Antibody mutations against an acidic helical surface

A surface crowded with glutamates poses a chemical problem: carboxylates are well solvated, and a binder that covers them must make up for the water it displaces. The site here, on an N-terminal domain-containing protein from the Parcubacteria group, is such a surface, mostly helical with adjoining loops. The binder is an antibody Fv with a heavy chain (HC) and a light chain (LC). All structures and binding effects are computed predictions that only experiment could confirm.

Target sequence: MKQVKEVLVSPYRGSETTYEMVKEQIEARWGEECAEEFDPHTDAMPFSSWLAQGYVVKKGQKALKSVTFVEVKDENDKVVKKIRQTVNLFHKRQVEKMT

Starting Fv: VH: QVQLVQSGAEVKKPGASVKVSCKASGYNVIYHYMNWVRQAPGQGLEWMGDINFRSGSTQYDKKFQGRVTMTRDTSISTAYMELSRLRSDDTAVYYCARSGGGRSRRTGFSVWGQGTTVTVSS VL: DIQMTQSPSFLSASVGDRVTITCRASQGISNKLAWYQQKPEKAPKRLIYAASKLYSGVPSRFSGSGSGTEFTLTISSLQPEDFATYYCQQNYSNPYTFGQGTKLEIK

Co-folded model of the target and the binder:
Amino acid sequence: MKQVKEVLVSPYRGSETTYEMVKEQIEARWGEECAEEFDPHTDAMPFSSWLAQGYVVKKGQKALKSVTFVEVKDENDKVVKKIRQTVNLFHKRQVEKMT
Amino acid sequence: QVQLVQSGAEVKKPGASVKVSCKASGYNVIYHYMNWVRQAPGQGLEWMGDINFRSGSTQYDKKFQGRVTMTRDTSISTAYMELSRLRSDDTAVYYCARSGGGRSRRTGFSVWGQGTTVTVSS
Amino acid sequence: DIQMTQSPSFLSASVGDRVTITCRASQGISNKLAWYQQKPEKAPKRLIYAASKLYSGVPSRFSGSGSGTEFTLTISSLQPEDFATYYCQQNYSNPYTFGQGTKLEIK
């Protein structure tokens, strides 16, 4: 199976609430200094995004929890509903380069 | 890696304005605040205000309200501080200093510029 | 405004001494206090954040403690490179005020 090299480095869509949600978890795990340096576009992403860049998640690593919203549209492309979904992210500290 | 580089020294007359620049590198500026702190010769540190790089929203110490304007240009990762109606007691070294976004705004200033000397004299 | 009062304003000490600097806030600031070291002609450098947490790369001889209104910075065994001016700063509310500084000089 050939995975298109995803140029979407992170599912982060600019939401300040989602940023704070993930940053809070980073703070709890690795401290305030790590949380201060957090860039949501580069530092945390789903496993598939890390894999597409040549990284794998280290054994035993626990995901960071985030959310996304999926729009449900009618036949006229009108948004009729938004569904909140949990997304599992891994921080760059939790991954390693595939050799 | 993370670095703040400020514009060069300035000499101004009373009543003039000064605009100091602070160029950031090594991090994504839109997730941080830029603070401005001054230090008069032989004196302590005095916080002036900050700016959110993403929104451009500012807060100032009331002491400088009406004389200070903080701006930024995200496309070149540069923050600016302009102080108007200069007086001799505005003579100081002016520093830019980065703080975190959100709750990290309250952990102090992790990275500082080299300082810009502003001398106000007739 | 929250006033930050450091003591002492000046301190003379020898290499190897244990040094304590105090910082008092005029009202409660929780743990929203940072400590900075500044050497002549240089920008300040953050040592401690959140009252007691050591910033990356800061020697372990530096420690901070306190909460609410009373805070201390301790240097357990003074080294030649530690002679500087030290500032506390509250990060609780605008304006983010600094203490007046403590100049630490060689005896």

Numbering is sequential along each chain, not by an antibody scheme. Binder residues carry HC or LC, and unprefixed residues belong to the target. Each round mutates the parent, the best design so far.

In the starting model, HC Y31 lies against Y19, D39, P40 and H41, while HC N28 hydrogen-bonds to D39. Salt bridges join HC R98 to E37, HC R103 to E24 and LC R46 to E36.

1. Put simply, HC R98→N is predicted to make the binder hold the target less tightly. The parent's arginine, at the base of CDR-H3, pairs with E37, and asparagine is both shorter and uncharged. Loss of that salt bridge is a plausible cause, but the mutant cannot be placed reliably on the target, so its contacts are unknown. The arginine stays.

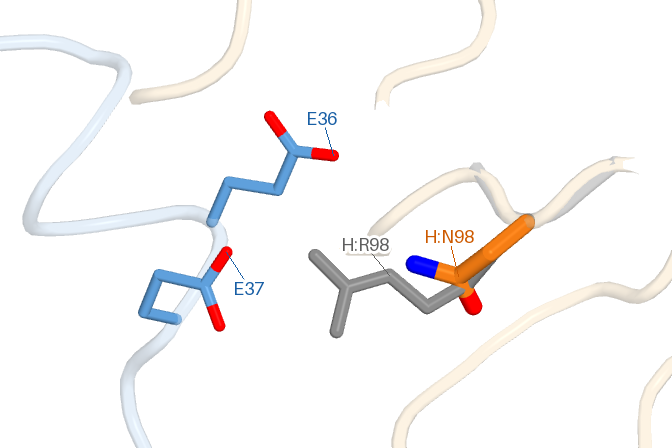
HC R98→N, overlaid on the parent's pose near E36 and E37, with the old side chain gray, the new one orange and target residues blue. Dashes in these pictures mark polar contacts in a single prediction; the text goes by what most predictions agree on, which may be fewer bonds.

2. LC K32→R has no appreciable effect on predicted binding. Neither side chain makes lasting contact with the target from this CDR-L1 position. A salt bridge appears elsewhere, between HC R106 and E32, without evident benefit, and the mutation is not kept.

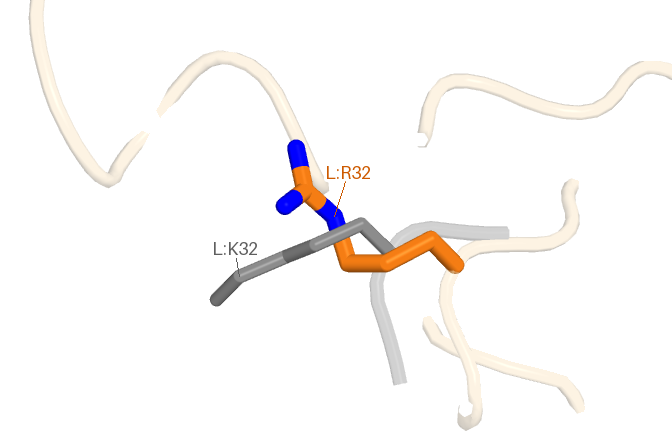
LC K32→R, with no target residue near enough to draw.

3. With HC R105→K in place, the binder appears to match the parent in modelled affinity. Although this position is in CDR-H3, neither residue engages the target steadily. HC R103 stops resting against E24, at no apparent cost. The parent is unchanged.

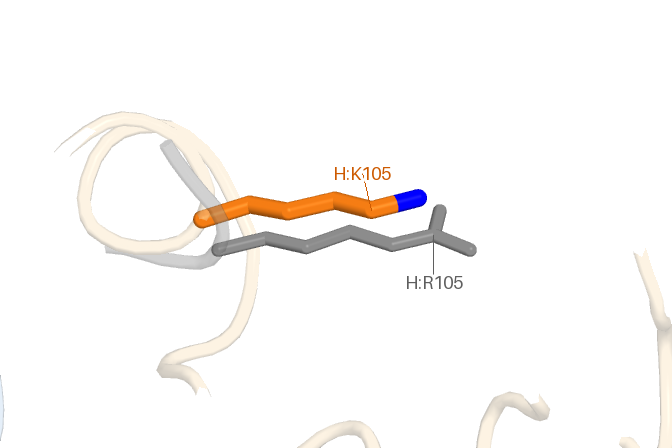
HC R105→K, with the target too distant to be shown.

4. HC R54→K is expected to leave the binder sticking much as before. The CDR-H2 arginine only grazes G14, and lysine brushes G14 and E16. Swapping one positive side chain for another at so light a contact probably changes little. The starting design remains the parent.

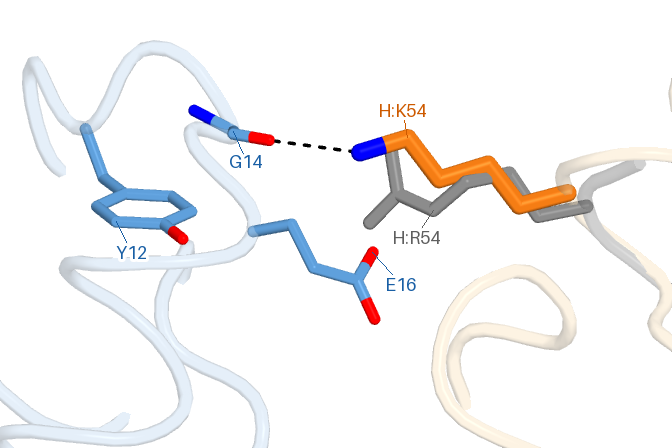
HC R54→K beside target residues Y12, G14 and E16.

5. HC G101→R improves predicted binding. Glycine at this CDR-H3 position offers only a backbone hydrogen bond to K23. Arginine keeps that bond and reaches E16 to form a salt bridge. Further bridges appear from HC R98 to E36 and from HC R103 to E27, so the gain may reflect better charge pairing along the whole loop. This mutant becomes the parent.

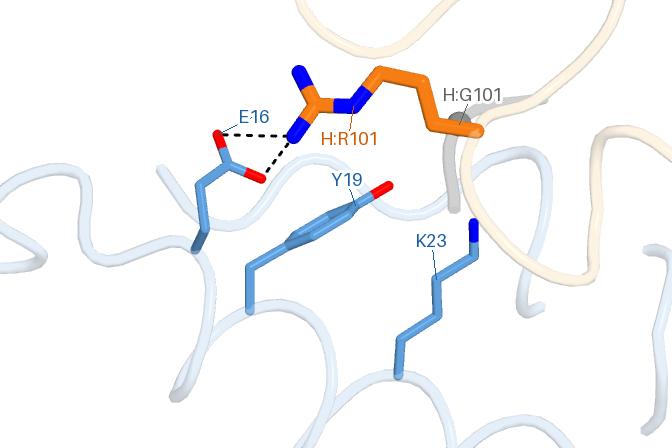
HC G101→R with target residues E16, Y19 and K23.

6. With HC S110→N in place, the binder is predicted to underperform the parent. Serine, near the end of CDR-H3, hydrogen-bonds to E36. Asparagine bonds to both E36 and E37 and presses against E36, and HC T107 also gains a hydrogen bond to E36. However, the HC N28 bond to D39, the HC R98 bridge to E36 and the HC T107 contact with E32 all disappear. The larger amide may win its contacts at its neighbours' expense, and serine is retained.

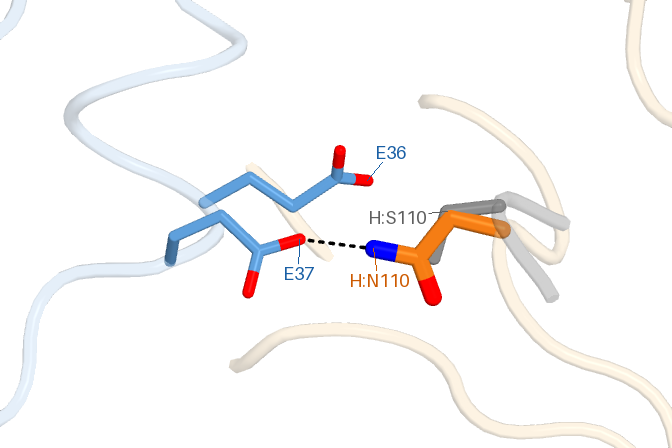
HC S110→N next to target residues E36 and E37.

7. Put simply, HC G102→F leaves the modelled grip on the target about where it was. Glycine in this part of CDR-H3 skims E20, whereas phenylalanine lies against Y19 and E20. LC K53 gains contact with E32, but HC R101 loses its backbone hydrogen bond to K23. Gains and losses may cancel, and the parent stands.

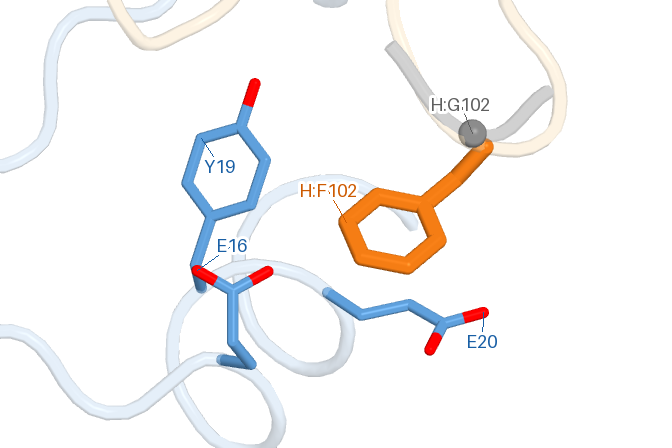
HC G102→F with target residues E16, Y19 and E20.

8. LC K32→R, now on the parent carrying HC R101, makes no real difference to computed binding. The position again has no stable partner on the target. Elsewhere HC R106 bridges to E27 and E32, and HC T107 hydrogen-bonds to E36, which shows that extra polar contacts in a model need not mean a better design. The mutation is set aside.

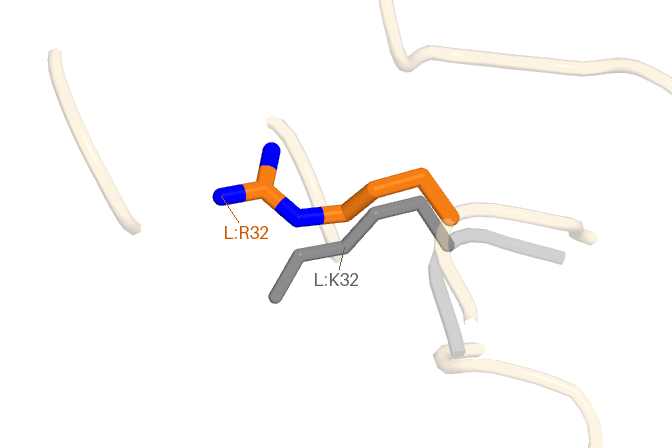
LC K32→R, without any target residue in drawing range.

9. With HC R105→K in place, the binder appears level with this parent too in predicted affinity. Neither arginine nor lysine settles onto the target, and the other contacts hold. Nothing is carried forward.

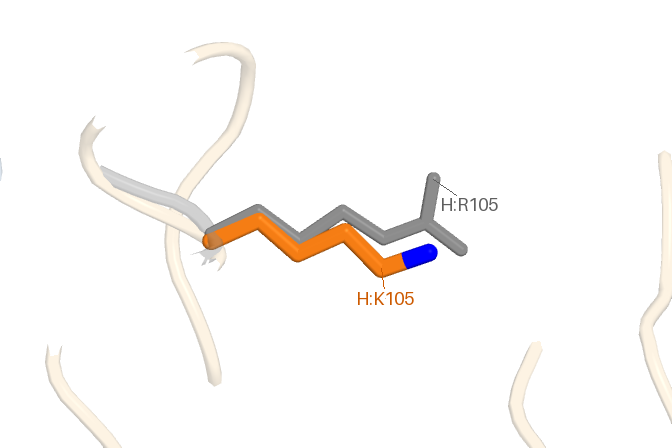
HC R105→K, with no target residue close enough to appear.

10. HC T107→L is predicted to make the binder stick more tightly. Threonine in CDR-H3 rests on E32, while leucine spans E32 and E36. Glutamate has a nonpolar stem beneath its charge, and a larger aliphatic side chain may cover these stems better. The gain comes even though HC N28 lets go of D39 and HC R98 loses its bridge to E36, suggesting that those contacts are dispensable here. Leucine joins HC R101 in the parent.

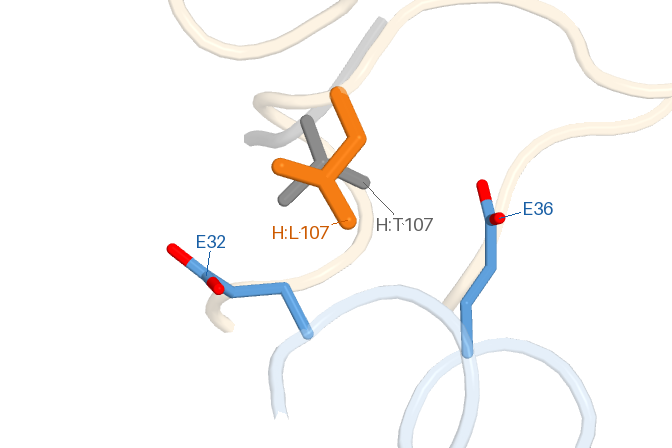
HC T107→L with target residues E32 and E36.

11. LC Y49→F leaves predicted binding essentially unchanged. In this parent, the framework tyrosine makes only glancing contact with E32 and E33, and phenylalanine settles against E33. The hydroxyl seems to matter little, but removing it brings no advantage, so tyrosine stays.

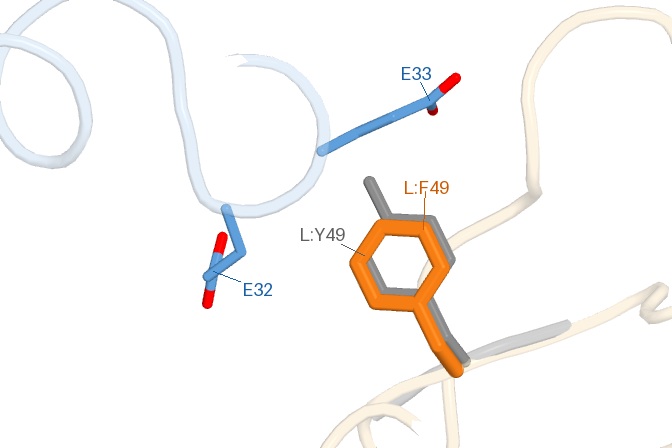
LC Y49→F beside target residues E32 and E33.

12. With HC G100→A in place, modelled binding falls short of the parent's. Both residues just brush E36 from CDR-H3. Elsewhere, HC N28 meets D39, HC R106 bridges to E32 and HC L107 reaches E33, but packing is lost between HC Y31 and H41 and between HC S104 and E36. The added methyl may shift a loop that depends on glycine's flexibility. Glycine is retained.

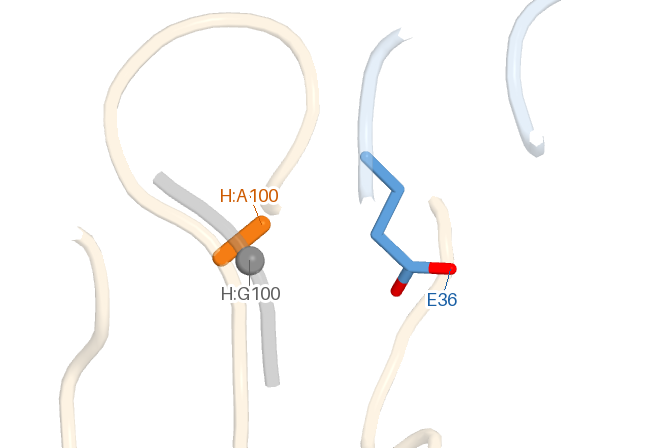
HC G100→A near target residue E36.

13. Put simply, HC R105→K is expected to leave the leucine-bearing parent sticking just as before. Once more, neither side chain has a persistent target contact, and arginine stays. Since both are positive, the swap does not test whether charge here matters at a distance.

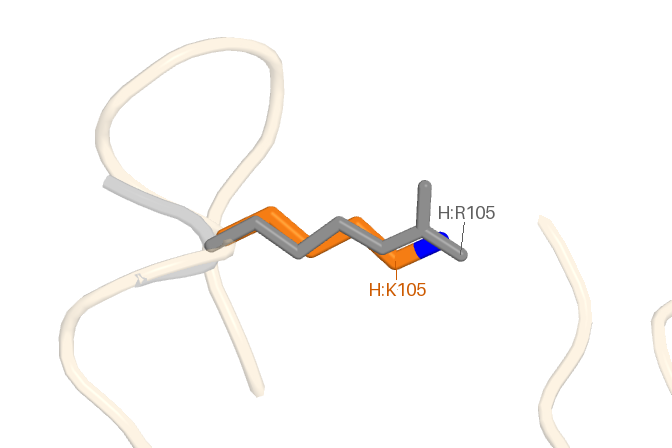
HC R105→K, with no nearby target residue to display.

14. HC S104→T has no clear effect on computed binding. The CDR-H3 serine hydrogen-bonds to K23 and sits against E36. Threonine does the same and adds packing with K23 and A35. The shared hydroxyl may be what counts, with the methyl merely tolerated. The parent keeps serine.

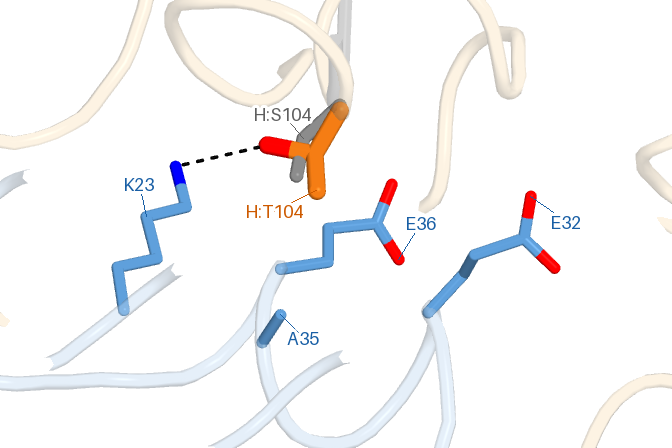
HC S104→T among target residues K23, E32, A35 and E36.

15. With HC R54→T in place, the binder is predicted to bind more weakly than the parent. This CDR-H2 arginine, peripheral at the start, now lies along E16 and forms a salt bridge with it. Threonine makes no lasting contact. Together with the tolerance of lysine in round 4, albeit on a different parent, this suggests a need for length and positive charge. Arginine remains.

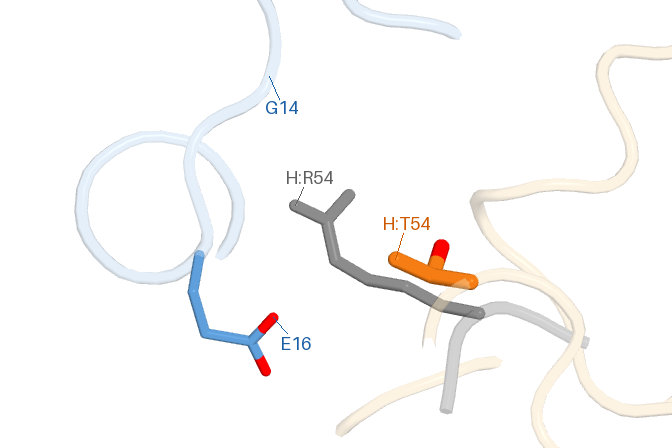
HC R54→T with target residues G14 and E16.

16. HC R103→W is expected to loosen the binder's hold. The CDR-H3 arginine forms a salt bridge with E27, whereas tryptophan spreads over K23, E27, E32 and A35. Broader contact apparently fails to repay the lost charge pair, perhaps because the ring shields charged groups from water without neutralizing them. The mutation is dropped.

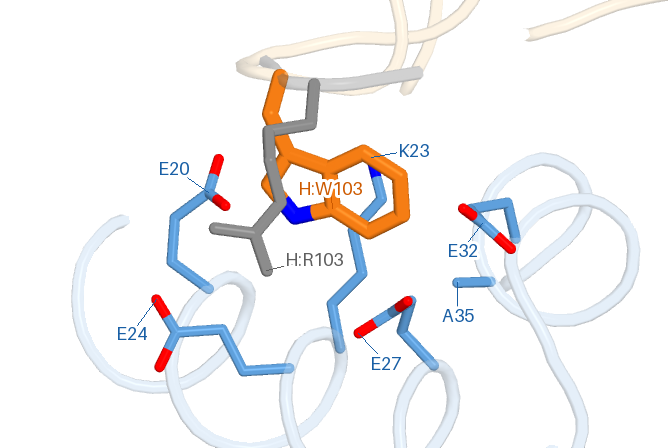
HC R103→W among target residues E20, K23, E24, E27, E32 and A35.

17. HC G102→F improves predicted binding on the present parent. Glycine here has no steady partner, and phenylalanine lays its ring against Y19 and E20, again at the cost of the HC R101 backbone bond to K23. That same trade was neutral in round 7, so these contacts do not explain the difference. The parents differ only by HC T107→L, which may help the loop profit from the ring. The mutation is kept.

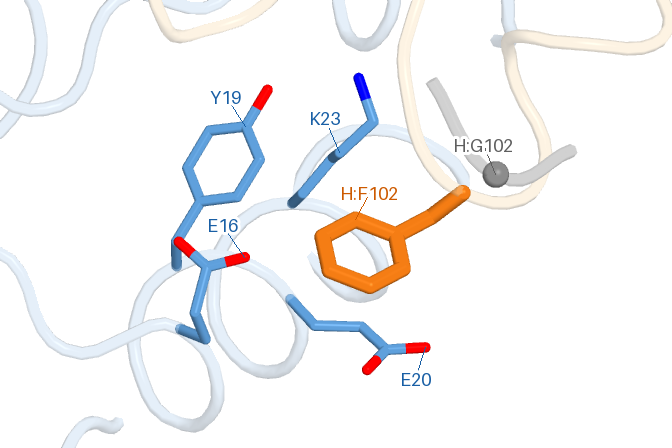
HC G102→F with target residues E16, Y19, E20 and K23.

The best design carries HC G101→R, HC G102→F and HC T107→L, all in CDR-H3. Its predicted binding is far better than that of the starting Fv, although confidence in the modelled interface is only moderate.

Final Fv: VH: QVQLVQSGAEVKKPGASVKVSCKASGYNVIYHYMNWVRQAPGQGLEWMGDINFRSGSTQYDKKFQGRVTMTRDTSISTAYMELSRLRSDDTAVYYCARSGRFRSRRLGFSVWGQGTTVTVSS VL: DIQMTQSPSFLSASVGDRVTITCRASQGISNKLAWYQQKPEKAPKRLIYAASKLYSGVPSRFSGSGSGTEFTLTISSLQPEDFATYYCQQNYSNPYTFGQGTKLEIK

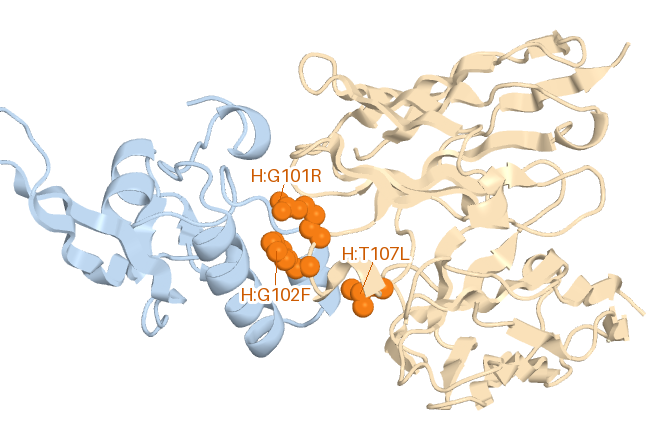
The whole final complex, with the target pale blue, the binder pale orange and the side chains that differ from the start as orange spheres.

The predictions favor long, positive side chains placed where they reach particular glutamates: HC R54 and HC R101 at E16, HC R98 at E37, and HC R103 at E27. LC R46 and LC K53 extend this pattern to E36 and E32, though neither is tested by mutation. Also untested are HC Y31, which lies against Y19, P40 and H41, and LC Y55 and LC S56, which hold E33.

Between these charges, the models favor nonpolar packing in place of small, uncharged residues: leucine at HC 107 over E32 and E36 and, with that leucine present, phenylalanine at HC 102 against Y19 and E20. Other positions do best staying small, with glycine at HC 100, serine at HC 110, and serine or threonine at HC 104 to hydrogen-bond with K23.

The predictions argue against replacing a salt-bridging arginine with a neutral residue, even one that touches more of the target, and against enlarging HC G100 or HC S110. They offer no reward for exchanging lysine and arginine at positions that scarcely reach the surface.